Binder design against glutamyl-tRNA reductase

The target is glutamyl-tRNA reductase from Gammaproteobacteria, possibly a single domain of it.

Target sequence: MVRLRELAAVDVLKAYRQQGERLRDEELIKAQRMLANGSTAEDVLMQLARGLTNKLLHAPSVQLKKLTAEGRLDALAMAQELFALGEGAPSSSDKKPQ

Starting minibinder: DLRLLIRAFRALRRAFGSRLDNARAFVRRRRSSGSSSSSSAASAFMSFARYWIFQLNLFLDIIDEAIDDLEREIRRRAN

Structure prediction before any mutation:
Amino acid sequence: MVRLRELAAVDVLKAYRQQGERLRDEELIKAQRMLANGSTAEDVLMQLARGLTNKLLHAPSVQLKKLTAEGRLDALAMAQELFALGEGAPSSSDKKPQ
Amino acid sequence: DLRLLIRAFRALRRAFGSRLDNARAFVRRRRSSGSSSSSSAASAFMSFARYWIFQLNLFLDIIDEAIDDLEREIRRRAN
């Protein structure tokens, strides 16, 4: 656990990058263990891709929740545009009725 | 095999790269359409969008680094 005093002595951007590197390496280690244990290629691909995606998206998702917490239509519209969220729901290439 | 891991990282690289392109376009559109009437909430969201672009660049960088490291290791094992 890193204390606030120690963080004040360290470049915040460098520490943030190192956190991302640790998250990536943790998922890589899990994937390498799966390979060593004879897991299928598809299981290894899915675990690495989903595991890393989940870890990297966590902090941005927390911030997004705060920005959209009040349900304001302008914030929700901006979020949908920024993240292309409508692409995966009603406006996908498979245009089903709402 | 380590090539499987590279395939996974490359898929993530494509996905995050696509998101980076979209995020840059989002910011560009709002800058060029004149930002003289932005609200406090819209300004906060634009700051978040710039943070998201920074995050996506970091994600691509650490993914590219992992791919490079794995490619070097494959060559090392093949020799």

All structures and outcomes here are computed, with each verdict resting on a predicted interface score rather than an experiment.

Trial 1 makes the replacement Leu4→Thr in the binder's first helix, and the result is far inferior by the score. In the parent, meaning the best design so far, Leu4 rests against the target's Ala41, Val44 and Leu45. The variant cannot be placed on the target with confidence. Threonine is shorter and more polar, and this parent may have too little margin to absorb a small loss of hydrophobic contact.

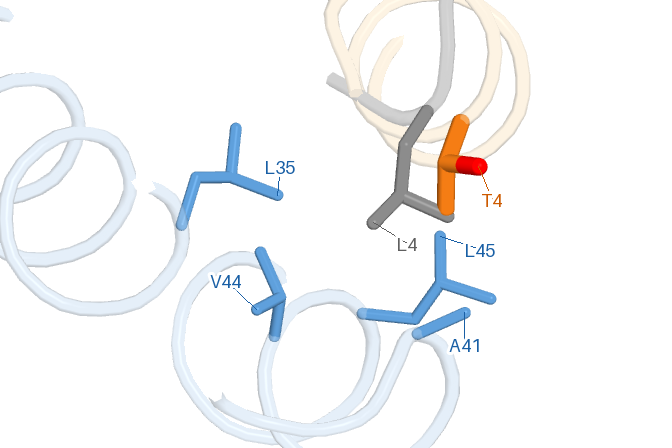
Leu4→Thr, overlaid on the parent's pose near target Leu35, Ala41, Val44 and Leu45, with the old side chain gray, the new one orange and target residues blue. Dashes in these pictures mark polar contacts in a single prediction; the text counts only contacts that most of the models share.

Trial 2 combines Ala11→Val + Phe26→Tyr + Trp52→Phe, a set computed to be strongly unfavorable. In the parent, Ala11 has no lasting target contact, Phe26 lies against target Met78, Glu81 and Leu82, and Trp52 covers target Leu57, Pro60, Leu82 and Phe83. The variant has no reliable pose, and the loss cannot be assigned to any one replacement.

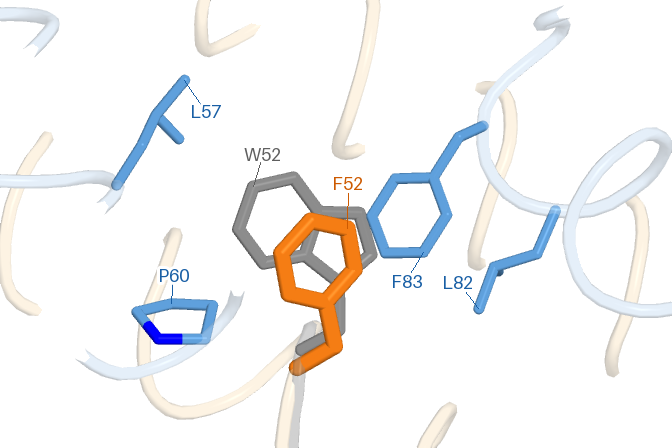
Trp52→Phe, overlaid on the parent's pose, with target Leu57, Pro60, Leu82 and Phe83.

Trial 3 tests Trp52→Met alone, which is expected to hurt badly. The binding mode becomes uncertain once the indole is gone from the patch around target Pro60 and Phe83. Methionine is hydrophobic but flexible, so the site may need the rigid, flat face of an aromatic ring.

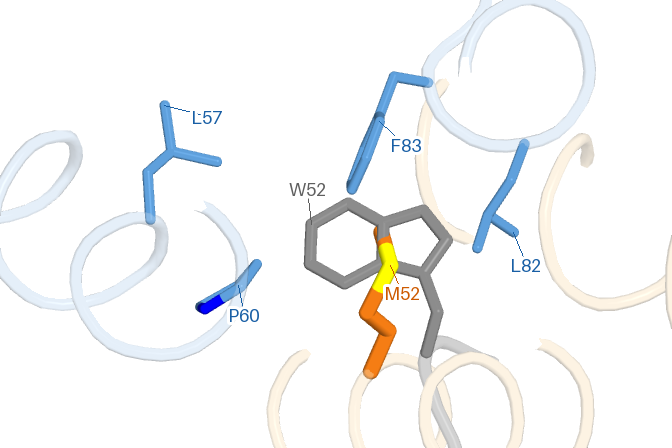
Trp52→Met beside target Leu57, Pro60, Leu82 and Phe83.

With Leu4→Ile + Arg29→Tyr + Phe59→Ala, trial 4 is expected to be a much weaker binder. The set reshapes the side chain facing target Ala41, Val44 and Leu45, removes the charge that pairs with target Glu81, and deletes the ring touching target Leu56. Any of these could matter, and no dependable complex is predicted to tell them apart.

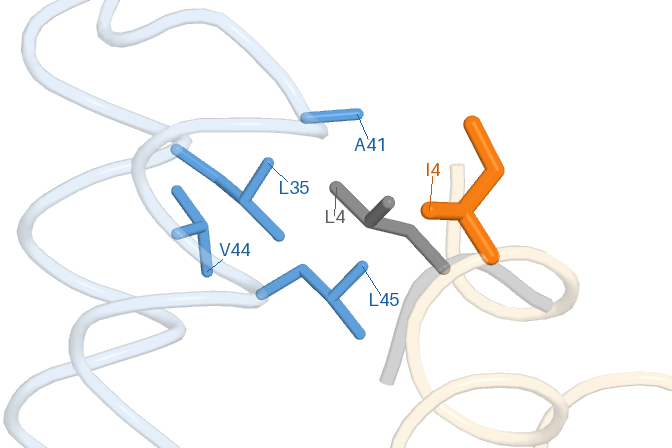
Leu4→Ile among target Leu35, Ala41, Val44 and Leu45.

Trial 5 introduces Ala44→Gly in the binder's second helix and scores far below the parent. Ala44 only grazes target Leu67, so the contacts hardly explain why the variant lacks a trustworthy pose. Glycine may destabilize the helix just beside the binder's heavily engaged Phe45 and Phe48.

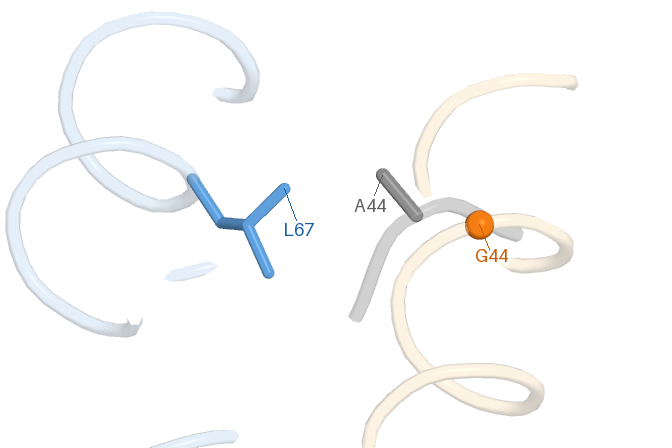
Ala44→Gly near target Leu67.

In trial 6, Phe9→Met is computed to be highly unfavorable. The parent's ring sits among target Arg24, Leu28, Leu48 and Leu52, while the variant's placement is unresolved. A slimmer, more mobile chain probably fills this largely leucine-lined space less well.

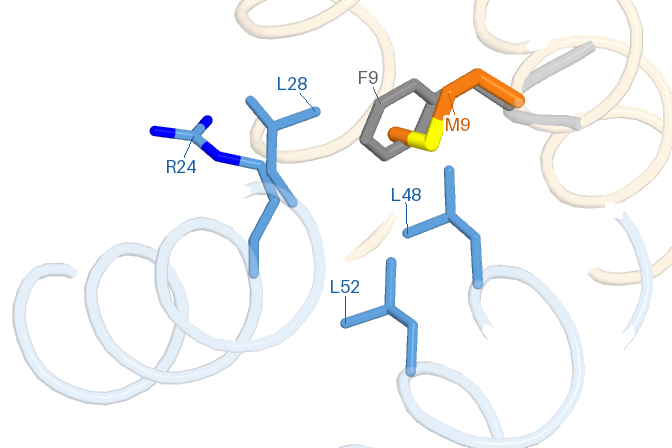
Phe9→Met, overlaid on the parent's pose, with target Arg24, Leu28, Leu48 and Leu52.

Trial 7, Ala8→Ser, is markedly inferior by the score. The alanine methyl nestles against target Leu45 and Leu48, and with serine the model finds no convincing arrangement. A hydroxyl there would probably lose water without gaining a hydrogen-bond partner, and serine also favors a helix less.

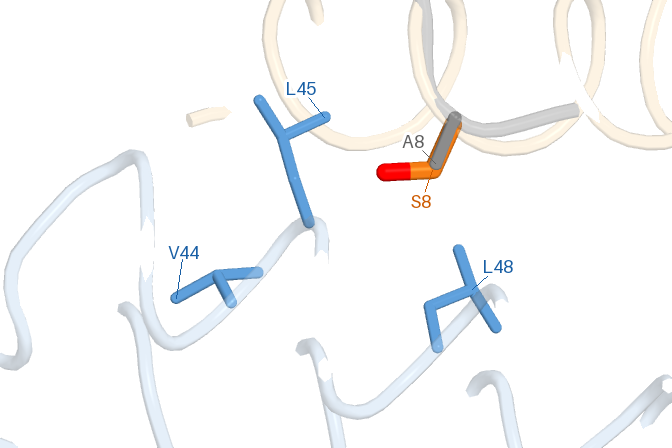
Ala8→Ser, overlaid on the parent's pose, with target Val44, Leu45 and Leu48.

Trial 8 joins Leu5→Ser + Phe45→Tyr + Phe48→Thr and is expected to hurt severely. In the parent, Leu5 meets target Leu28, Gln32, Leu35 and Leu48. Phe45 and Phe48 share target Leu64, Leu67 and Leu82, with the former also reaching Met78 and Ala79 and the latter Pro60, Gln63 and Phe83. Every replacement brings a hydroxyl to a mostly nonpolar surface and two also remove bulk, which together may explain why no credible pose remains.

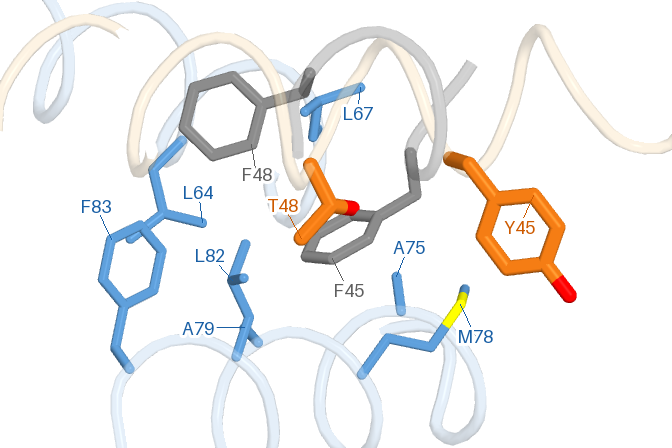
Phe45→Tyr + Phe48→Thr, overlaid on the parent's pose, with target Leu64, Leu67, Met78, Ala79, Leu82 and Phe83.

Leu12→Tyr, in trial 9, gives what is expected to be a far weaker binder. Leu12 touches target Ala49 and Leu52. The tyrosine keeps Leu52, adds target Thr53, and hydrogen-bonds to that threonine and to the backbone of Ala49 and Thr53. Meanwhile the binder's Leu5 loses target Leu28, Gln32 and Leu35. The larger ring seems to shift the first helix, at a cost the new hydrogen bonds do not repay.

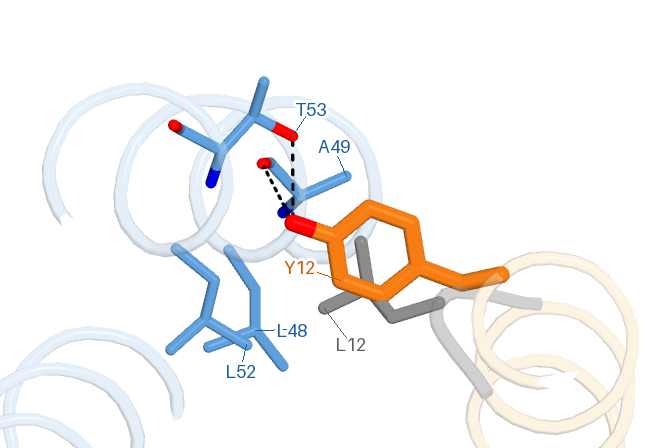
Leu12→Tyr against target Leu48, Ala49, Leu52 and Thr53.

Trial 10 applies Ala44→Ser + Leu58→His + Asp61→Thr, and the combination is computed to be very unfavorable. In the parent, Ala44 brushes target Leu67, Leu58 leans on target Tyr16 and Arg17, and Asp61 forms a salt bridge with that arginine. The variant's pose is too uncertain to read. Weaker pairing with Arg17 and a less stable helix are both possible causes.

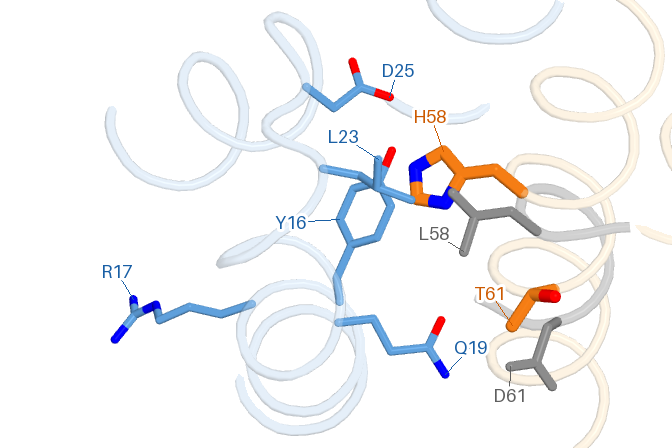
Leu58→His + Asp61→Thr near target Tyr16, Arg17, Gln19 and Leu23.

Trial 11 makes Gln55→Leu, which falls far short of the parent by the score. Gln55 hydrogen-bonds to target Tyr16, which a leucine side chain cannot do, and the variant does not settle into a dependable pose. This position appears to need a polar group.

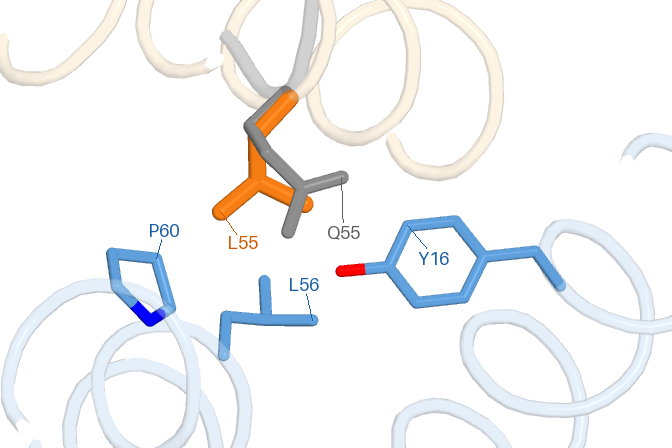
Gln55→Leu, overlaid on the parent's pose, with target Tyr16, Leu56 and Pro60.

Trial 12 combines Trp52→Phe + Phe59→Trp + Ile62→Leu and is superior by the score, so it becomes the parent. Phe52 keeps target Leu57, Pro60 and Phe83 but gives up Leu82. Where Phe59 touched only target Leu56, Trp59 also reaches target Arg24, Leu52 and Lys55. Leu62 retains contact with target Gly20 and the backbone hydrogen bond to Arg24, while trading packing on Arg24 for Arg17 and Glu21.

The indole's wider reach across leucines and the aliphatic stems of basic residues is a plausible source of the gain, though no replacement is isolated. Trp52→Phe also belonged to the unfavorable set of trial 2, so a losing combination does not rule out each of its members.

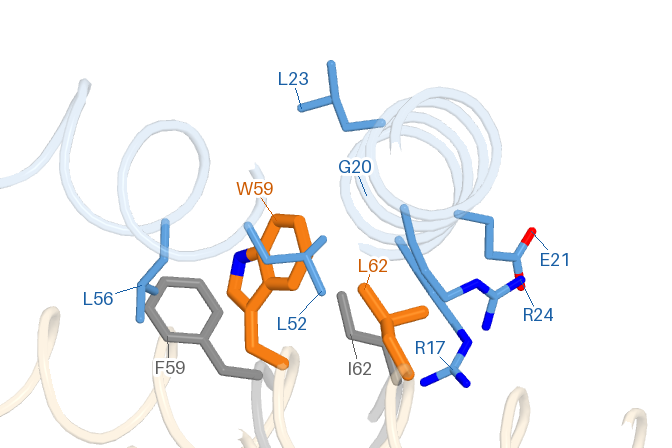
Phe59→Trp + Ile62→Leu with target Arg17, Gly20, Glu21, Leu23, Arg24, Leu52 and Leu56.

In trial 13, Gln55→His is expected to help, and it is carried into the new parent. Histidine preserves the hydrogen bond to target Tyr16, adds one to the backbone of target Leu56, and rests on target Pro60 instead of Tyr16. The binder's Tyr51 now contacts and hydrogen-bonds to target Tyr16, and its Leu5 gains target Leu48, although Phe52 loses target Leu57 and Leu62 loses target Arg17. Read alongside the leucine of trial 11, this suggests that position 55 rewards hydrogen bonding, particularly from a ring that can also pack.

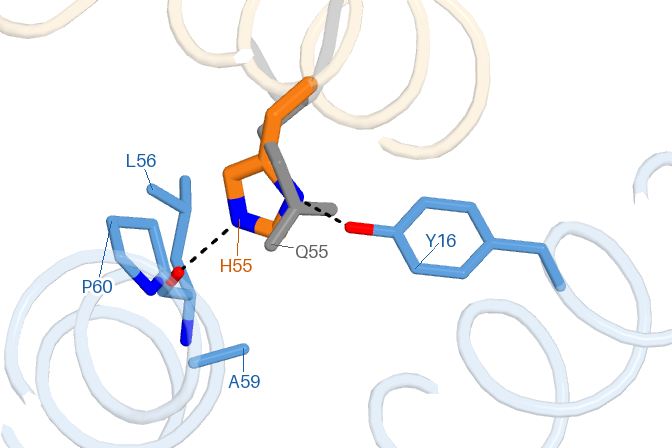
Gln55→His among target Tyr16, Leu56, Ala59 and Pro60.

Trial 14, Leu12→Ile + Phe26→Tyr + Phe54→Ser, is expected to be a weaker binder than this parent. Ile12 keeps target Ala49 and Leu52. Tyr26 holds target Glu81 and Leu82 but loses Met78, as does the binder's Arg30. Ser54 gives up the phenylalanine's contacts with target Leu13 and Tyr16, and the binder's Tyr51 also parts from Tyr16. Thinner coverage of Tyr16 and Met78 may be responsible, but the individual shares are unknown.

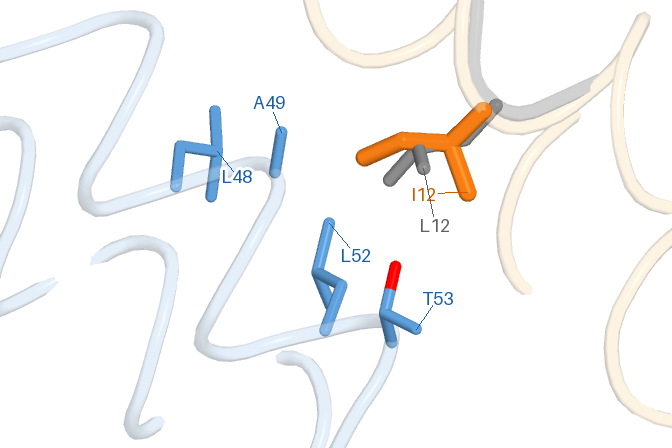
Leu12→Ile with target Leu48, Ala49, Leu52 and Thr53.

Asn22→Ser + Ala41→Ser + Leu62→Phe make up trial 15, which is computed to be strongly unfavorable. Asn22 hydrogen-bonds to the backbone of target Glu81 and Leu82, whereas the shorter serine merely skims Leu82. Ser41 exchanges a faint contact with target Arg72 for a hydrogen bond to target Asp74. Phe62 keeps target Gly20, Glu21 and the backbone bond to Arg24, while its packing shifts from Arg24 to Arg17. Elsewhere, the binder's Arg19 bonds to the backbone of target Phe83, and its Tyr51 stops packing on target Tyr16. Losing the asparagine's bonds at the end of a target helix may be costly, but the contacts do not clearly account for so large a drop.

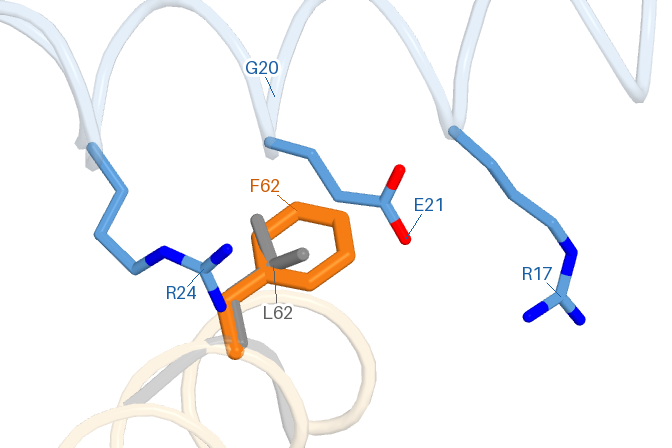
Leu62→Phe beside target Arg17, Gly20, Glu21 and Arg24.

Trial 16 tests Arg7→Lys and is essentially level by the score, so the parent stays. Both side chains make only glancing contact with target Leu45, and both carry a positive charge. The binder's Arg19 gains a hydrogen bond to the backbone of target Phe83, without evident benefit.

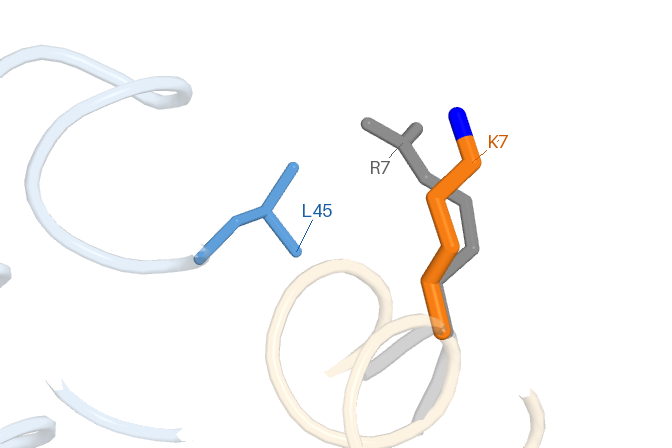
Arg7→Lys near target Leu45.

Trial 17 returns to Leu4→Thr, which is computed to be about neutral and is not kept. Thr4 touches target Ala41, Val44 and Leu45 just as leucine does, while the binder's Ala8 gains target Leu45 and its Phe9 gains target Arg24. The same replacement was highly unfavorable in trial 1. The improved second helix may now hold the complex well enough to tolerate it, so the early losses of a reliable pose may partly reflect a fragile starting design.

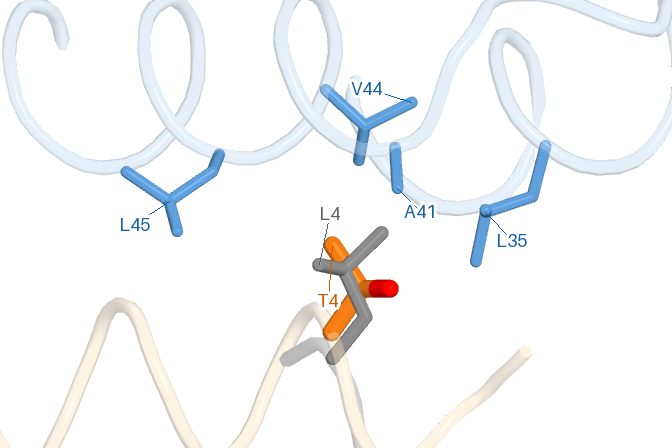
Leu4→Thr with target Leu35, Ala41, Val44 and Leu45.

The best design overall is that of trial 13, carrying Trp52→Phe + Gln55→His + Phe59→Trp + Ile62→Leu. It is far superior to the start by the score, and its interface is predicted with confidence.

Final sequence: DLRLLIRAFRALRRAFGSRLDNARAFVRRRRSSGSSSSSSAASAFMSFARYFIFHLNLWLDLIDEAIDDLEREIRRRAN

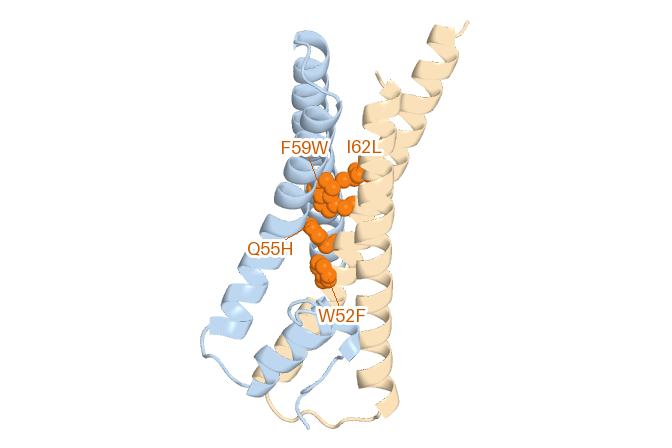
The whole final complex, with the target pale blue, the binder pale orange and the side chains that differ from the start as orange spheres.

The predictions favor a binder that covers this target's hydrophobic helical faces with closely fitted side chains. On the binder's first helix, that means a small nonpolar residue at 8, an aromatic ring at 9 and a leucine-sized residue at 12, facing the target surface around Leu48, Ala49 and Leu52. Binder Phe16 and Phe26 extend the coverage to target Leu56 and Met78. On the second helix, Phe45, Phe48 and an aromatic residue at 52 cover the region from target Pro60 to Phe83. Trp59 with Leu62 is the favored pairing near target Arg24, though their support comes only from a combined change.

The clearest single gain is a hydrogen-bonding ring at binder position 55, which engages target Tyr16 along with the binder's Tyr51 and Phe54. The best model also retains binder Asn22 against the target backbone, and salt bridges from binder Arg29 and Arg30 to target Glu81 and from binder Asp61 and Glu65 to target Arg17, none of them tested alone. Binder positions 4 and 7 accept modest changes once the rest is in place. The predictions disfavor tyrosine at 12 and, at least in the starting design, serine at 8, methionine at 9 or 52, glycine at 44 and leucine at 55. They also argue against adding hydrogen bonds at the expense of existing hydrophobic packing.